Biochemist: The target is a NusA-like transcription termination signal-binding factor from the TACK group, possibly just one domain of it, and the binder is a 70-residue minibinder.

Target: MLRNTKLTADELALISLFESITGVGPVDCILDNDRVTFLIHEKDFPSLLRMAFTFSSAKKKSIGLVLEELSRIMKRKVDIVKFSDNIKRFIINFFSLAKSESVKIISRPDGYKYAIINVNPRRRGAVIGRGGYRAKQGRELTKRYFGLQTIYIR

Starting binder: DPLPYMLRVLIRLRAALARAKRKTKDPRSRRLYRRAAEAVDEVMDHAVRRLMRRHHRDSDDDRRRRRRRR

A model of the two together, with the target as the first chain:
Amino acid sequence: MLRNTKLTADELALISLFESITGVGPVDCILDNDRVTFLIHEKDFPSLLRMAFTFSSAKKKSIGLVLEELSRIMKRKVDIVKFSDNIKRFIINFFSLAKSESVKIISRPDGYKYAIINVNPRRRGAVIGRGGYRAKQGRELTKRYFGLQTIYIR
Amino acid sequence: DPLPYMLRVLIRLRAALARAKRKTKDPRSRRLYRRAAEAVDEVMDHAVRRLMRRHHRDSDDDRRRRRRRR
């Protein structure tokens, strides 16, 4: 499946900078105003977490410490999404779904594929995101990498 | 290419200075570590700016190829 959108020069440069800092090559990068989101394959996440020991006197690994320091160095708010080759795991990671929340993938006979996610009503706003931006990102990424036509958030 | 390597070294040094500052109570040492960390931050900022400018030039040439392989 091919993306219909091109990476900007800024996004490509941020990918290169991220790799220079962390030694990890992102799968993808989305720059949205002052926020940059890196898709990191789950296989590389342990390497990224080890950077926390470099940034602090940490007795525990924390992605928050990594994000804080990356944001300081990159002069932008940095988010990281864990990418998985498994569509259900990707959706769980992307929306930070709780154990009580669920994902179901539906494949129709005509080839139309979509997901239904059932979320705690209190978290619905966070899953959708301000102005719906998080849900839109999720739909774009799942279409790009998994061929999903849409996601219904219930 | 020295910039990515230099940046990684500076990050490690910055962390070491922060650790050293936390572990000592001597005011002279703490001030020295603070000043050194500030200087490291300046060099890191310089390196980041240079890397971003360089990557912008290179990224225009490779942009299309990278997108198509995804």
């Amino acid at each position: 499946m091919l993306r219909n959108t091109k990476l900007t020069a800024d996004e490509l440069a941020l990918i290169s900078l991220f790799e220079s800092i962390t030694g990890v090559g992102p799968v993808d990068c989305i720059l949205d105003n002052d926020r940059v989101t890196f898709l990191i394959h789950e296989k590389d996440f342990p390497s990224l977490l080890r950077m926390a020991f470099t940034f602090s006197s940490a007795k525990k690994k924390s992605i928050g410490l990594v994000l804080e320091e990356l944001s300081r160095i990159m002069k932008r708010k940095v988010d990281i999404v864990k990418f998985s080759d498994n569509i259900k795991r990707f959706i769980i990671n992307f929306f930070s779904l709780a154990k009580s929340e669920s994902v179901k993938i539906i494949s129709r006979p005509d080839g139309y594929k979509y997901a239904i996610i059932n979320v705690n009503p209190r978290r619905r706003g966070a899953v959708i995101g301000r102005g719906g931006y998080r849900a839109k990102q999720g739909r774009e990424l799942t279409k790009r990498y998994f061929g999903l036509q849409t996601i219904y958030i219930r | 290419d020295p910039l990515p390597y230099m940046l990684r070294v500076l990050i490690r040094l910055r962390a070491a200075l922060a650790r050293a500052k936390r572990k000592t109570k001597d005011p002279r040492s703490r001030r020295l570590y603070r000043r050194a960390a500030e200087a490291v931050d300046e060099v890191m900022d310089h390196a980041v700016r240079r890397l971003m400018r360089r990557h912008h030039r290179d990224s225009d040439d490779d942009r299309r190829r990278r997108r198509r392989r995804r």

What does the site look like?

Structural biologist: It is mostly helical. The target's Ala13, Leu14, Leu17, Ile21, Phe55 and Ile73 form a nonpolar surface, with charged Asp10, Glu69, Arg72 and Lys75 nearby. The binder lays two helices against it. All structures and outcomes here are computed, not measured, so real binding may differ. Each round tests substitutions in the binder against the parent sequence, the best design so far.

Biochemist: Would V48S strengthen the binder's grip?

Structural biologist: No, the predicted grip weakens. Val48, on the binder's second helix, packs against the target's Leu17, whereas serine only grazes Leu17 and Ile73. A polar hydroxyl probably suits these greasy neighbors poorly.

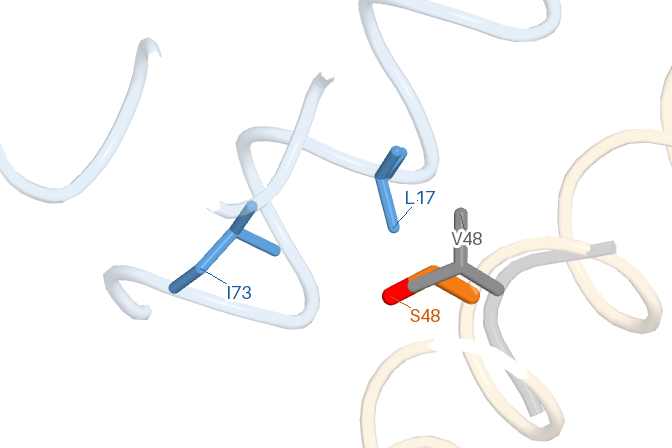
V48S near target Leu17 and Ile73, with the old side chain gray, the new one orange and target residues blue. Throughout, dashed lines are the polar contacts of just the one model drawn; the description keeps to bonds found in a majority of the models.

Biochemist: R8V+M52I: keep or toss?

Structural biologist: Toss; predicted binding worsens. In the parent, first-helix Arg8 hydrogen-bonds to the backbone of the target's Ser20, and second-helix Met52 covers the target's Ala13, Leu14 and Leu17. Valine cannot make that bond and isoleucine has less reach, but the variant's placement is uncertain and either could be responsible.

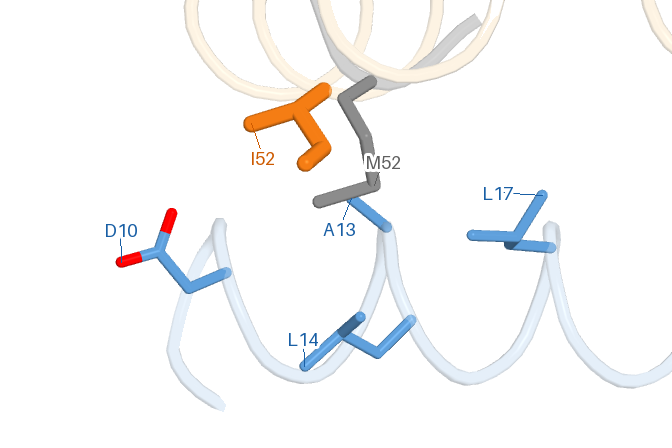
M52I with target Asp10, Ala13, Leu14 and Leu17.

Biochemist: Is P4K+M52A expected to enhance or reduce affinity?

Structural biologist: It is expected to reduce it, and no reliable arrangement emerges. The binder's Pro4 only brushes the target's Ser20, so I suspect the loss of Met52's long nonpolar side chain, though the pair cannot be separated.

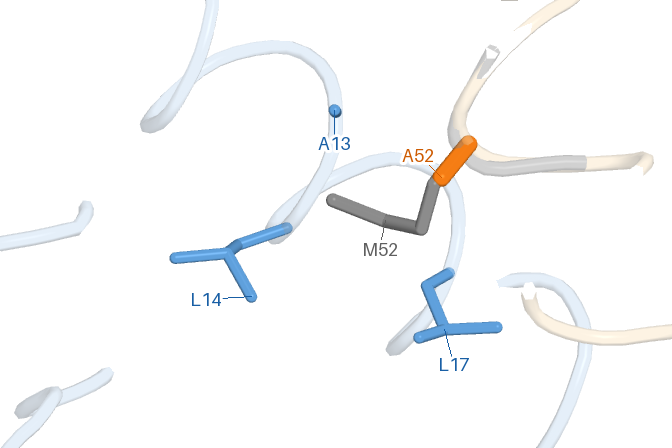
M52A with target Ala13, Leu14 and Leu17.

Biochemist: Does R63Q help or hurt?

Structural biologist: Neither, by prediction. Arg63, far along the binder's second helix, skims the target's Leu7, Thr8 and Ala9, and glutamine makes no lasting contact. There seems little to lose here, and the parent stays.

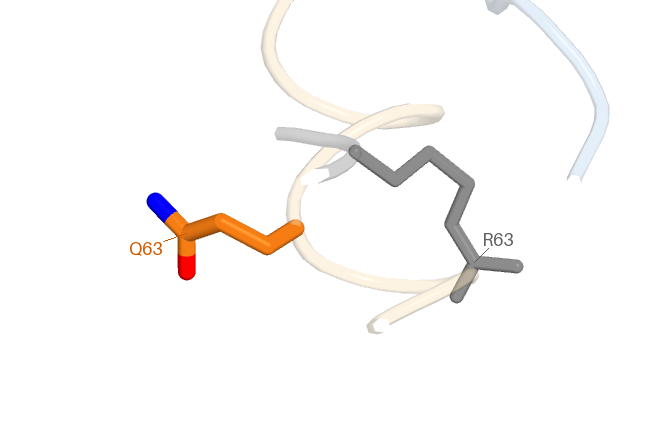
R63Q, with the old binder laid onto the new pose and no target residue close enough to draw.

Biochemist: If V48W+R63I were made, would it lose grip?

Structural biologist: Yes, the modelled grip loosens sharply, leaving the binder without a well-defined position. Since position 63 tolerates glutamine, the likelier cause is bulky tryptophan crowding the spot where Val48 meets the target's Leu17.

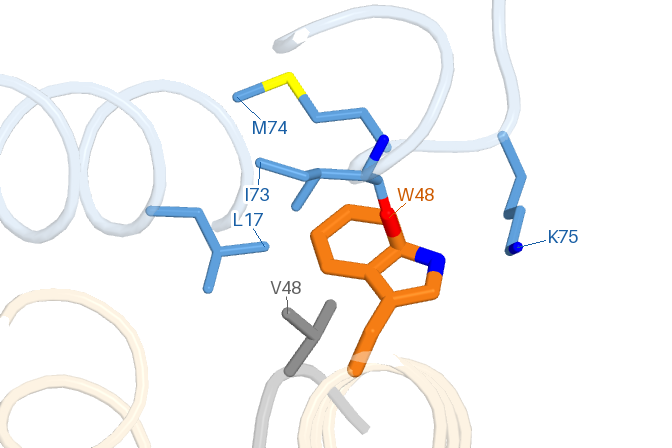
V48W with target Leu17, Ile73, Met74 and Lys75.

Biochemist: Would S59F strengthen binding?

Structural biologist: No, predicted binding stays roughly where it is. Second-helix Ser59 rests on the target's Leu12, and phenylalanine extends that to Thr8 and Ala9. Extra contact at this edge brings no evident benefit, so serine stays.

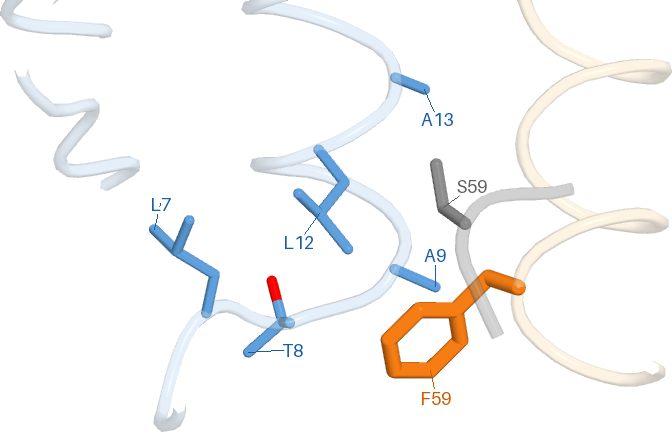
S59F with target Leu7, Thr8, Ala9, Leu12 and Ala13.

Biochemist: Keep or toss I11R?

Structural biologist: Toss; computed binding is far worse. Ile11, on the binder's first helix, nestles among the target's Ile21, Phe55 and Ile73. The arginine variant has no dependable fit, plausibly because burying a charge among those side chains is costly.

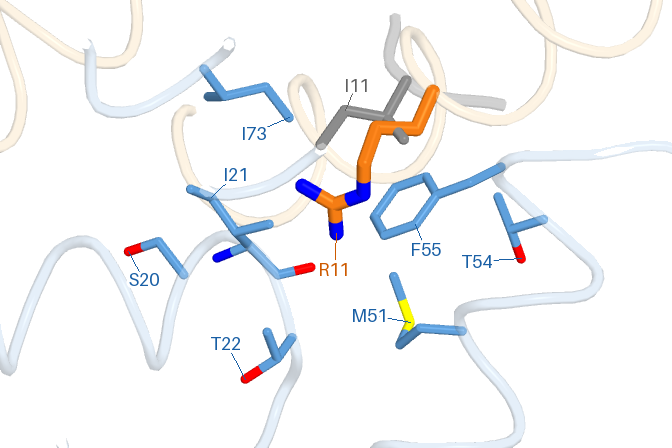
I11R laid onto the parent's pose, with target Ile21, Phe55 and Ile73 among the residues drawn.

Biochemist: Should A15V raise or lower affinity?

Structural biologist: It is expected to lower it greatly. The binder's Ala15, a turn beyond Ile11, lightly touches the target's Thr54 and Phe55, and with valine the docking becomes uncertain. Perhaps there is no room for branching, or valine's lower helix propensity matters.

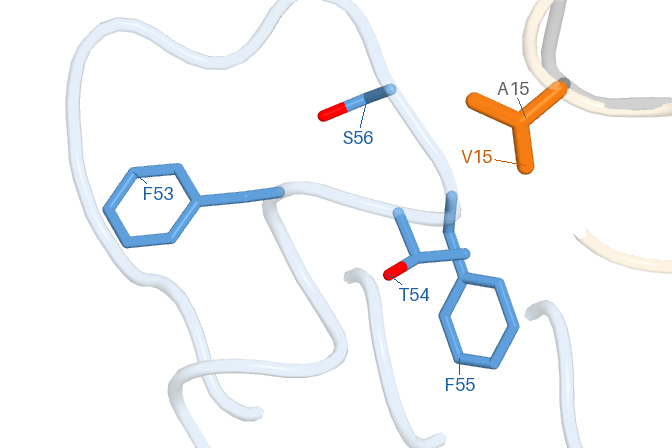
A15V laid onto the parent's pose, with target Phe53, Thr54, Phe55 and Ser56.

Biochemist: Does D45S+V48F help or hurt?

Structural biologist: It hurts badly in the prediction, with no convincing complex. Serine gives up the salt bridge from the binder's Asp45 to the target's Lys75, while phenylalanine puts a large ring where Val48 meets Leu17. Either could do the damage.

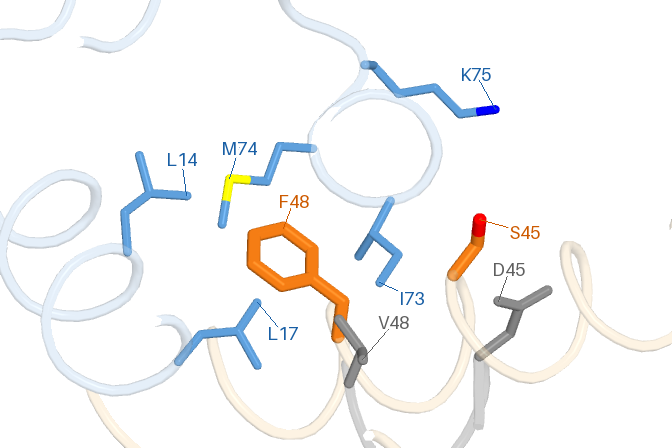
D45S+V48F with target Leu14, Leu17, Ile73, Met74 and Lys75.

Biochemist: Would an R14M variant lose grip?

Structural biologist: Yes, its predicted grip loosens and its placement is unclear. First-helix Arg14 lies near the target's Arg72, so removing a positive charge might seem to relieve repulsion. The contacts do not explain this result.

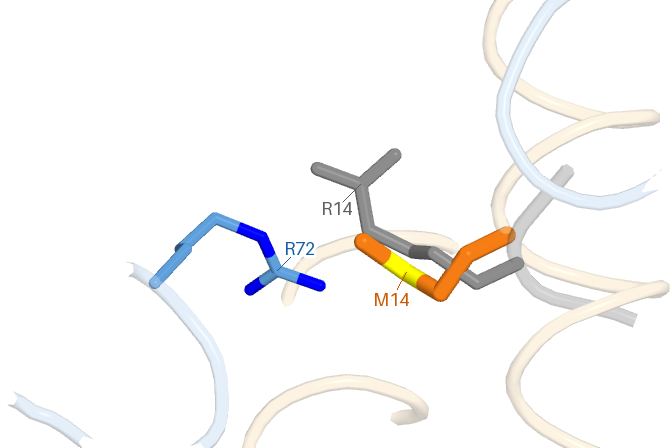
R14M with target Arg72.

Biochemist: Would D41Y+H56R tighten the hold?

Structural biologist: No, the computed hold weakens. On the binder's second helix, Asp41's salt bridge to the target's Arg72 gives way to tyrosine packing against that residue and hydrogen-bonding to its backbone. Arg56 replaces histidine's hydrogen bond and packing on the target's Asp10 with a salt bridge. The binder's Arg14 also pairs with the target's Glu69, but Val48 loses its packing on Leu17. The losses apparently outweigh the gains, though neither substitution can be singled out.

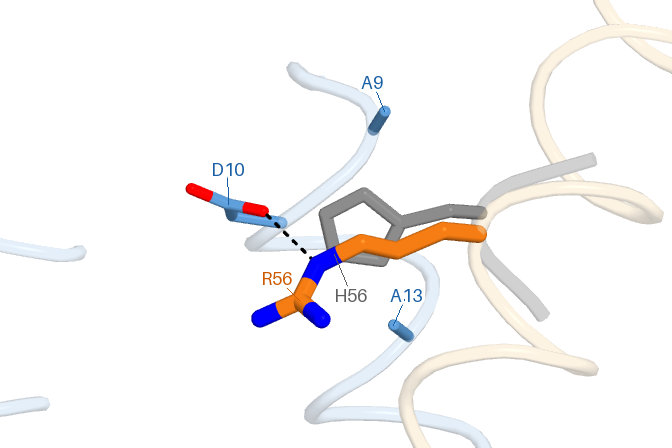
H56R with target Ala9, Asp10 and Ala13.

Biochemist: R8K+M52G: keep or toss?

Structural biologist: Toss; predicted binding falls steeply, and the binder finds no clear seat. Lysine keeps Arg8's charge but may miss its bond to the target's Ser20. Glycine removes the side chain covering the target's Ala13, Leu14 and Leu17, and tends to destabilize helices.

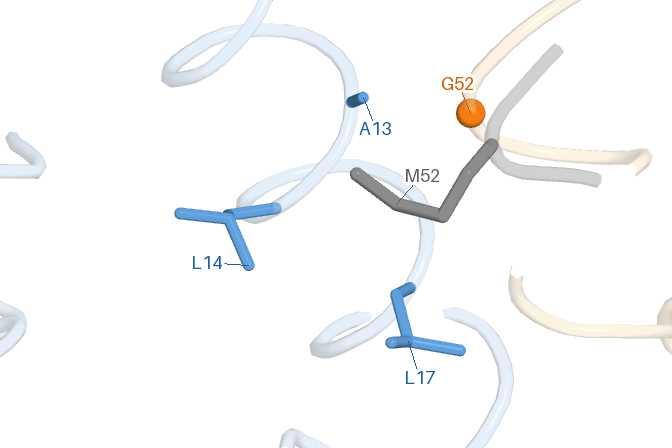
M52G with target Ala13, Leu14 and Leu17.

Biochemist: Is L51I expected to enhance or reduce affinity?

Structural biologist: It is expected to enhance it, and becomes the parent sequence. Second-helix Leu51 hardly reaches the target's Leu17, while isoleucine packs against it. The two are equal in size, so the gain probably comes from shape.

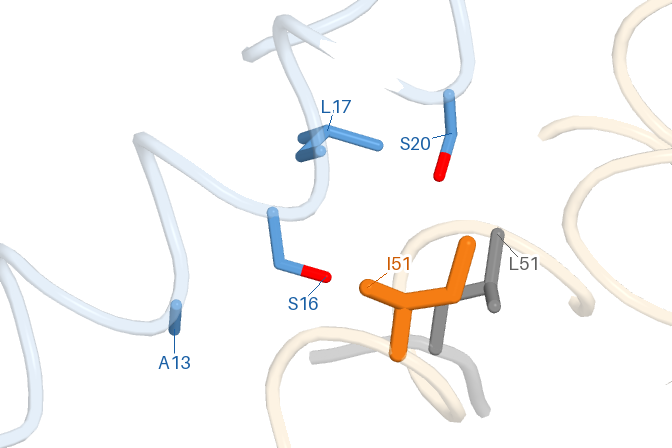
L51I with target Ala13, Ser16, Leu17 and Ser20.

Biochemist: Does I11Y help or hurt?

Structural biologist: It hurts predicted binding severely, and the arrangement is no longer trustworthy. Tyrosine is broader than isoleucine and has a polar tip. Like arginine, it probably fits poorly among the target's Ile21, Phe55 and Ile73.

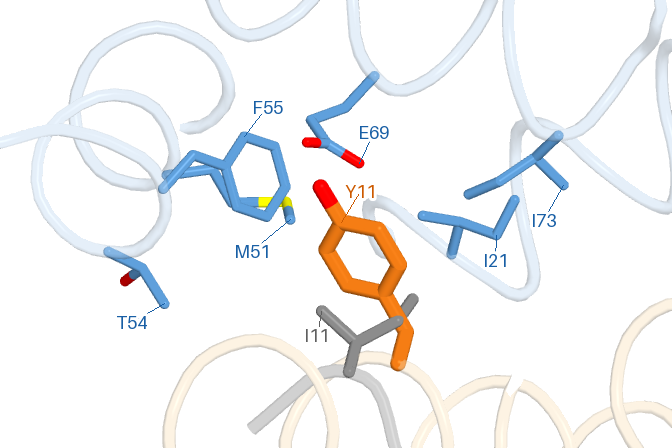
I11Y with target Ile21, Met51, Thr54, Phe55, Glu69 and Ile73.

Biochemist: If D45I were made, would it lose grip?

Structural biologist: Yes, the expected grip is much looser, with no settled orientation. Isoleucine cannot pair with the target's Lys75. This substitution stands alone and, together with the earlier serine variant, suggests that the binder's negative charge matters here.

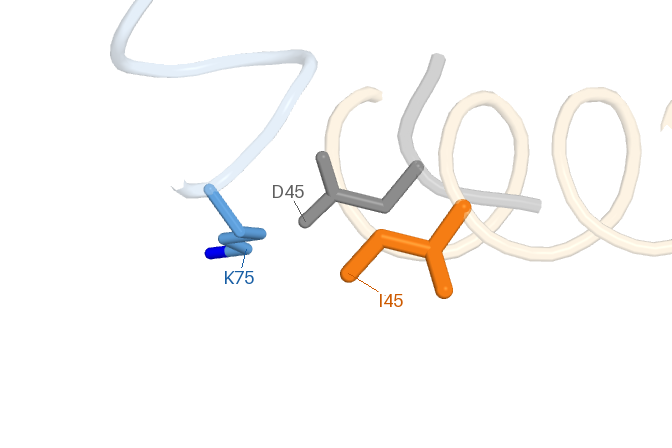
D45I with target Lys75.

Biochemist: Would M44I+H55A strengthen the grip?

Structural biologist: Yes, it strengthens predicted binding and becomes the parent. On the second helix, Ile44 touches the target's Ile73 more lightly than methionine does, and Ala55 keeps histidine's packing on the target's Ala13. The gains appear on the binder's first helix: Arg8, Arg12 and Ala15 now pack on the target's Ile21, Thr54 and Phe55, respectively. Smaller side chains may let the binder settle differently, but I cannot credit either alone.

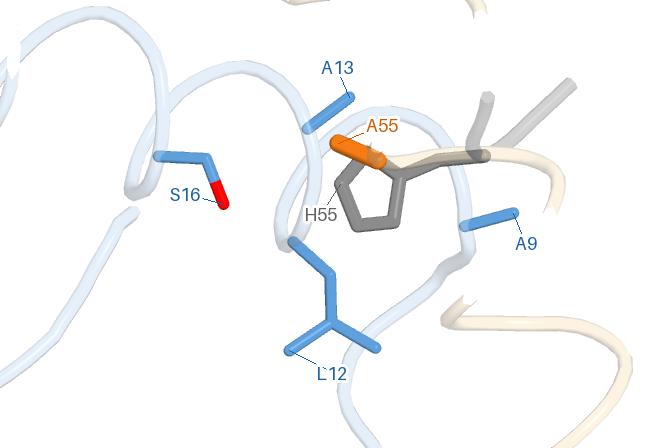
H55A with target Ala9, Leu12, Ala13 and Ser16.

Biochemist: Keep or toss R12K+V48W?

Structural biologist: Toss; modelled binding is far worse, and the docking is doubtful. Lysine may disturb Arg12's new contact with the target's Thr54. However, every variant with an aromatic residue at binder position 48 fares very poorly, so I suspect crowding against the target's Leu17.

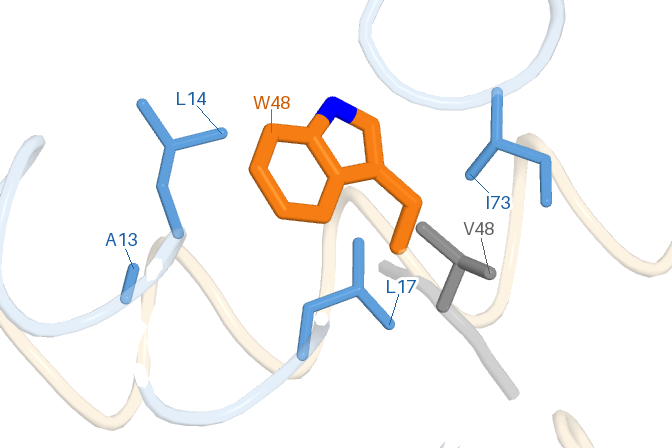
V48W with target Ala13, Leu14, Leu17 and Ile73.

Biochemist: Should V48A+H56R enhance or reduce affinity?

Structural biologist: It is expected to enhance it, so both carry forward. Ala48 still packs on the target's Leu17, being small like serine but nonpolar. Arg56 keeps histidine's contact with the target's Ala9 and Ala13, and turns the hydrogen bond to Asp10 into a salt bridge. The binder's Ile51 gains packing on the target's Ser16, while Met52 leaves the target's Leu14 and Arg19 loses a hydrogen bond to the backbone of the target's Ser56. H56R also appears in the weaker D41Y variant, so its own contribution is unresolved.

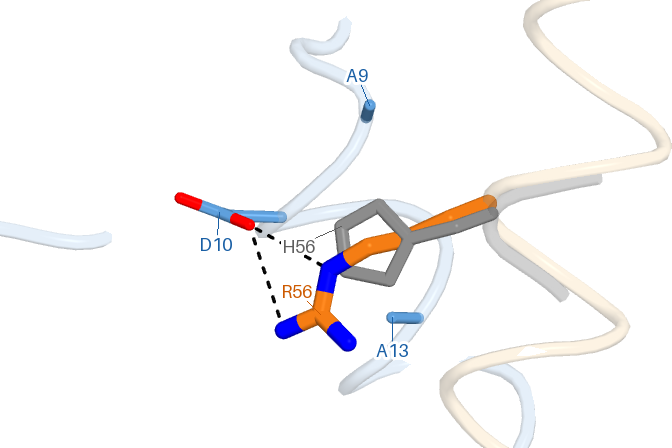
H56R with target Ala9, Asp10 and Ala13.

Biochemist: Which design is best overall?

Structural biologist: The one carrying M44I+V48A+L51I+H55A+H56R. Its interface is confidently modelled, and its predicted binding is far better than the starting binder's.

Final binder: DPLPYMLRVLIRLRAALARAKRKTKDPRSRRLYRRAAEAVDEVIDHAARRIMRRARRDSDDDRRRRRRRR

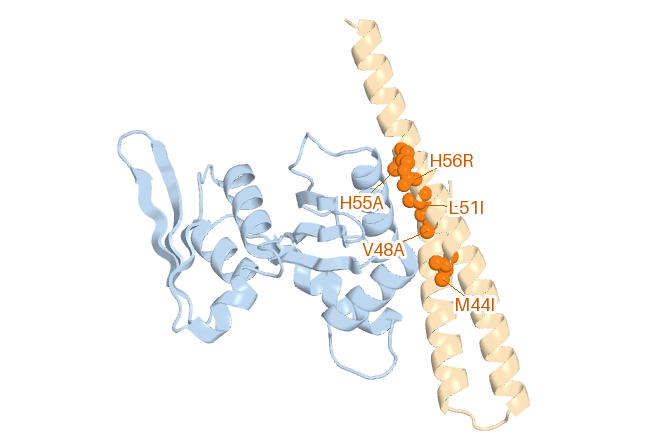
The final complex, with the target pale blue, the binder pale orange and side chains that differ from the start as orange spheres.

Biochemist: So what does this target want from a binder?

Structural biologist: The predictions favor closely fitted nonpolar side chains flanked by complementary charges. The binder's Ile11 sits among the target's Ile21, Phe55 and Ile73, with Ile44 also on Ile73. Around the target's Leu17 and Ala13, they favor small residues at binder positions 48 and 55, isoleucine at 51 and long, flexible methionine at 52, though only isoleucine's benefit is shown alone.

At the margins, they favor binder Asp45 facing the target's Lys75 and, less certainly, Asp41 facing Arg72, Arg56 facing Asp10 and Arg8 reaching the Ser20 backbone. Binder Ala15 and Arg14 are best retained, while the changes tried at 59 and 63 make little predicted difference. The predictions disfavor arginine or tyrosine at 11, valine at 15, serine or aromatic bulk at 48, shortening Met52, and removing the negative charge at 45.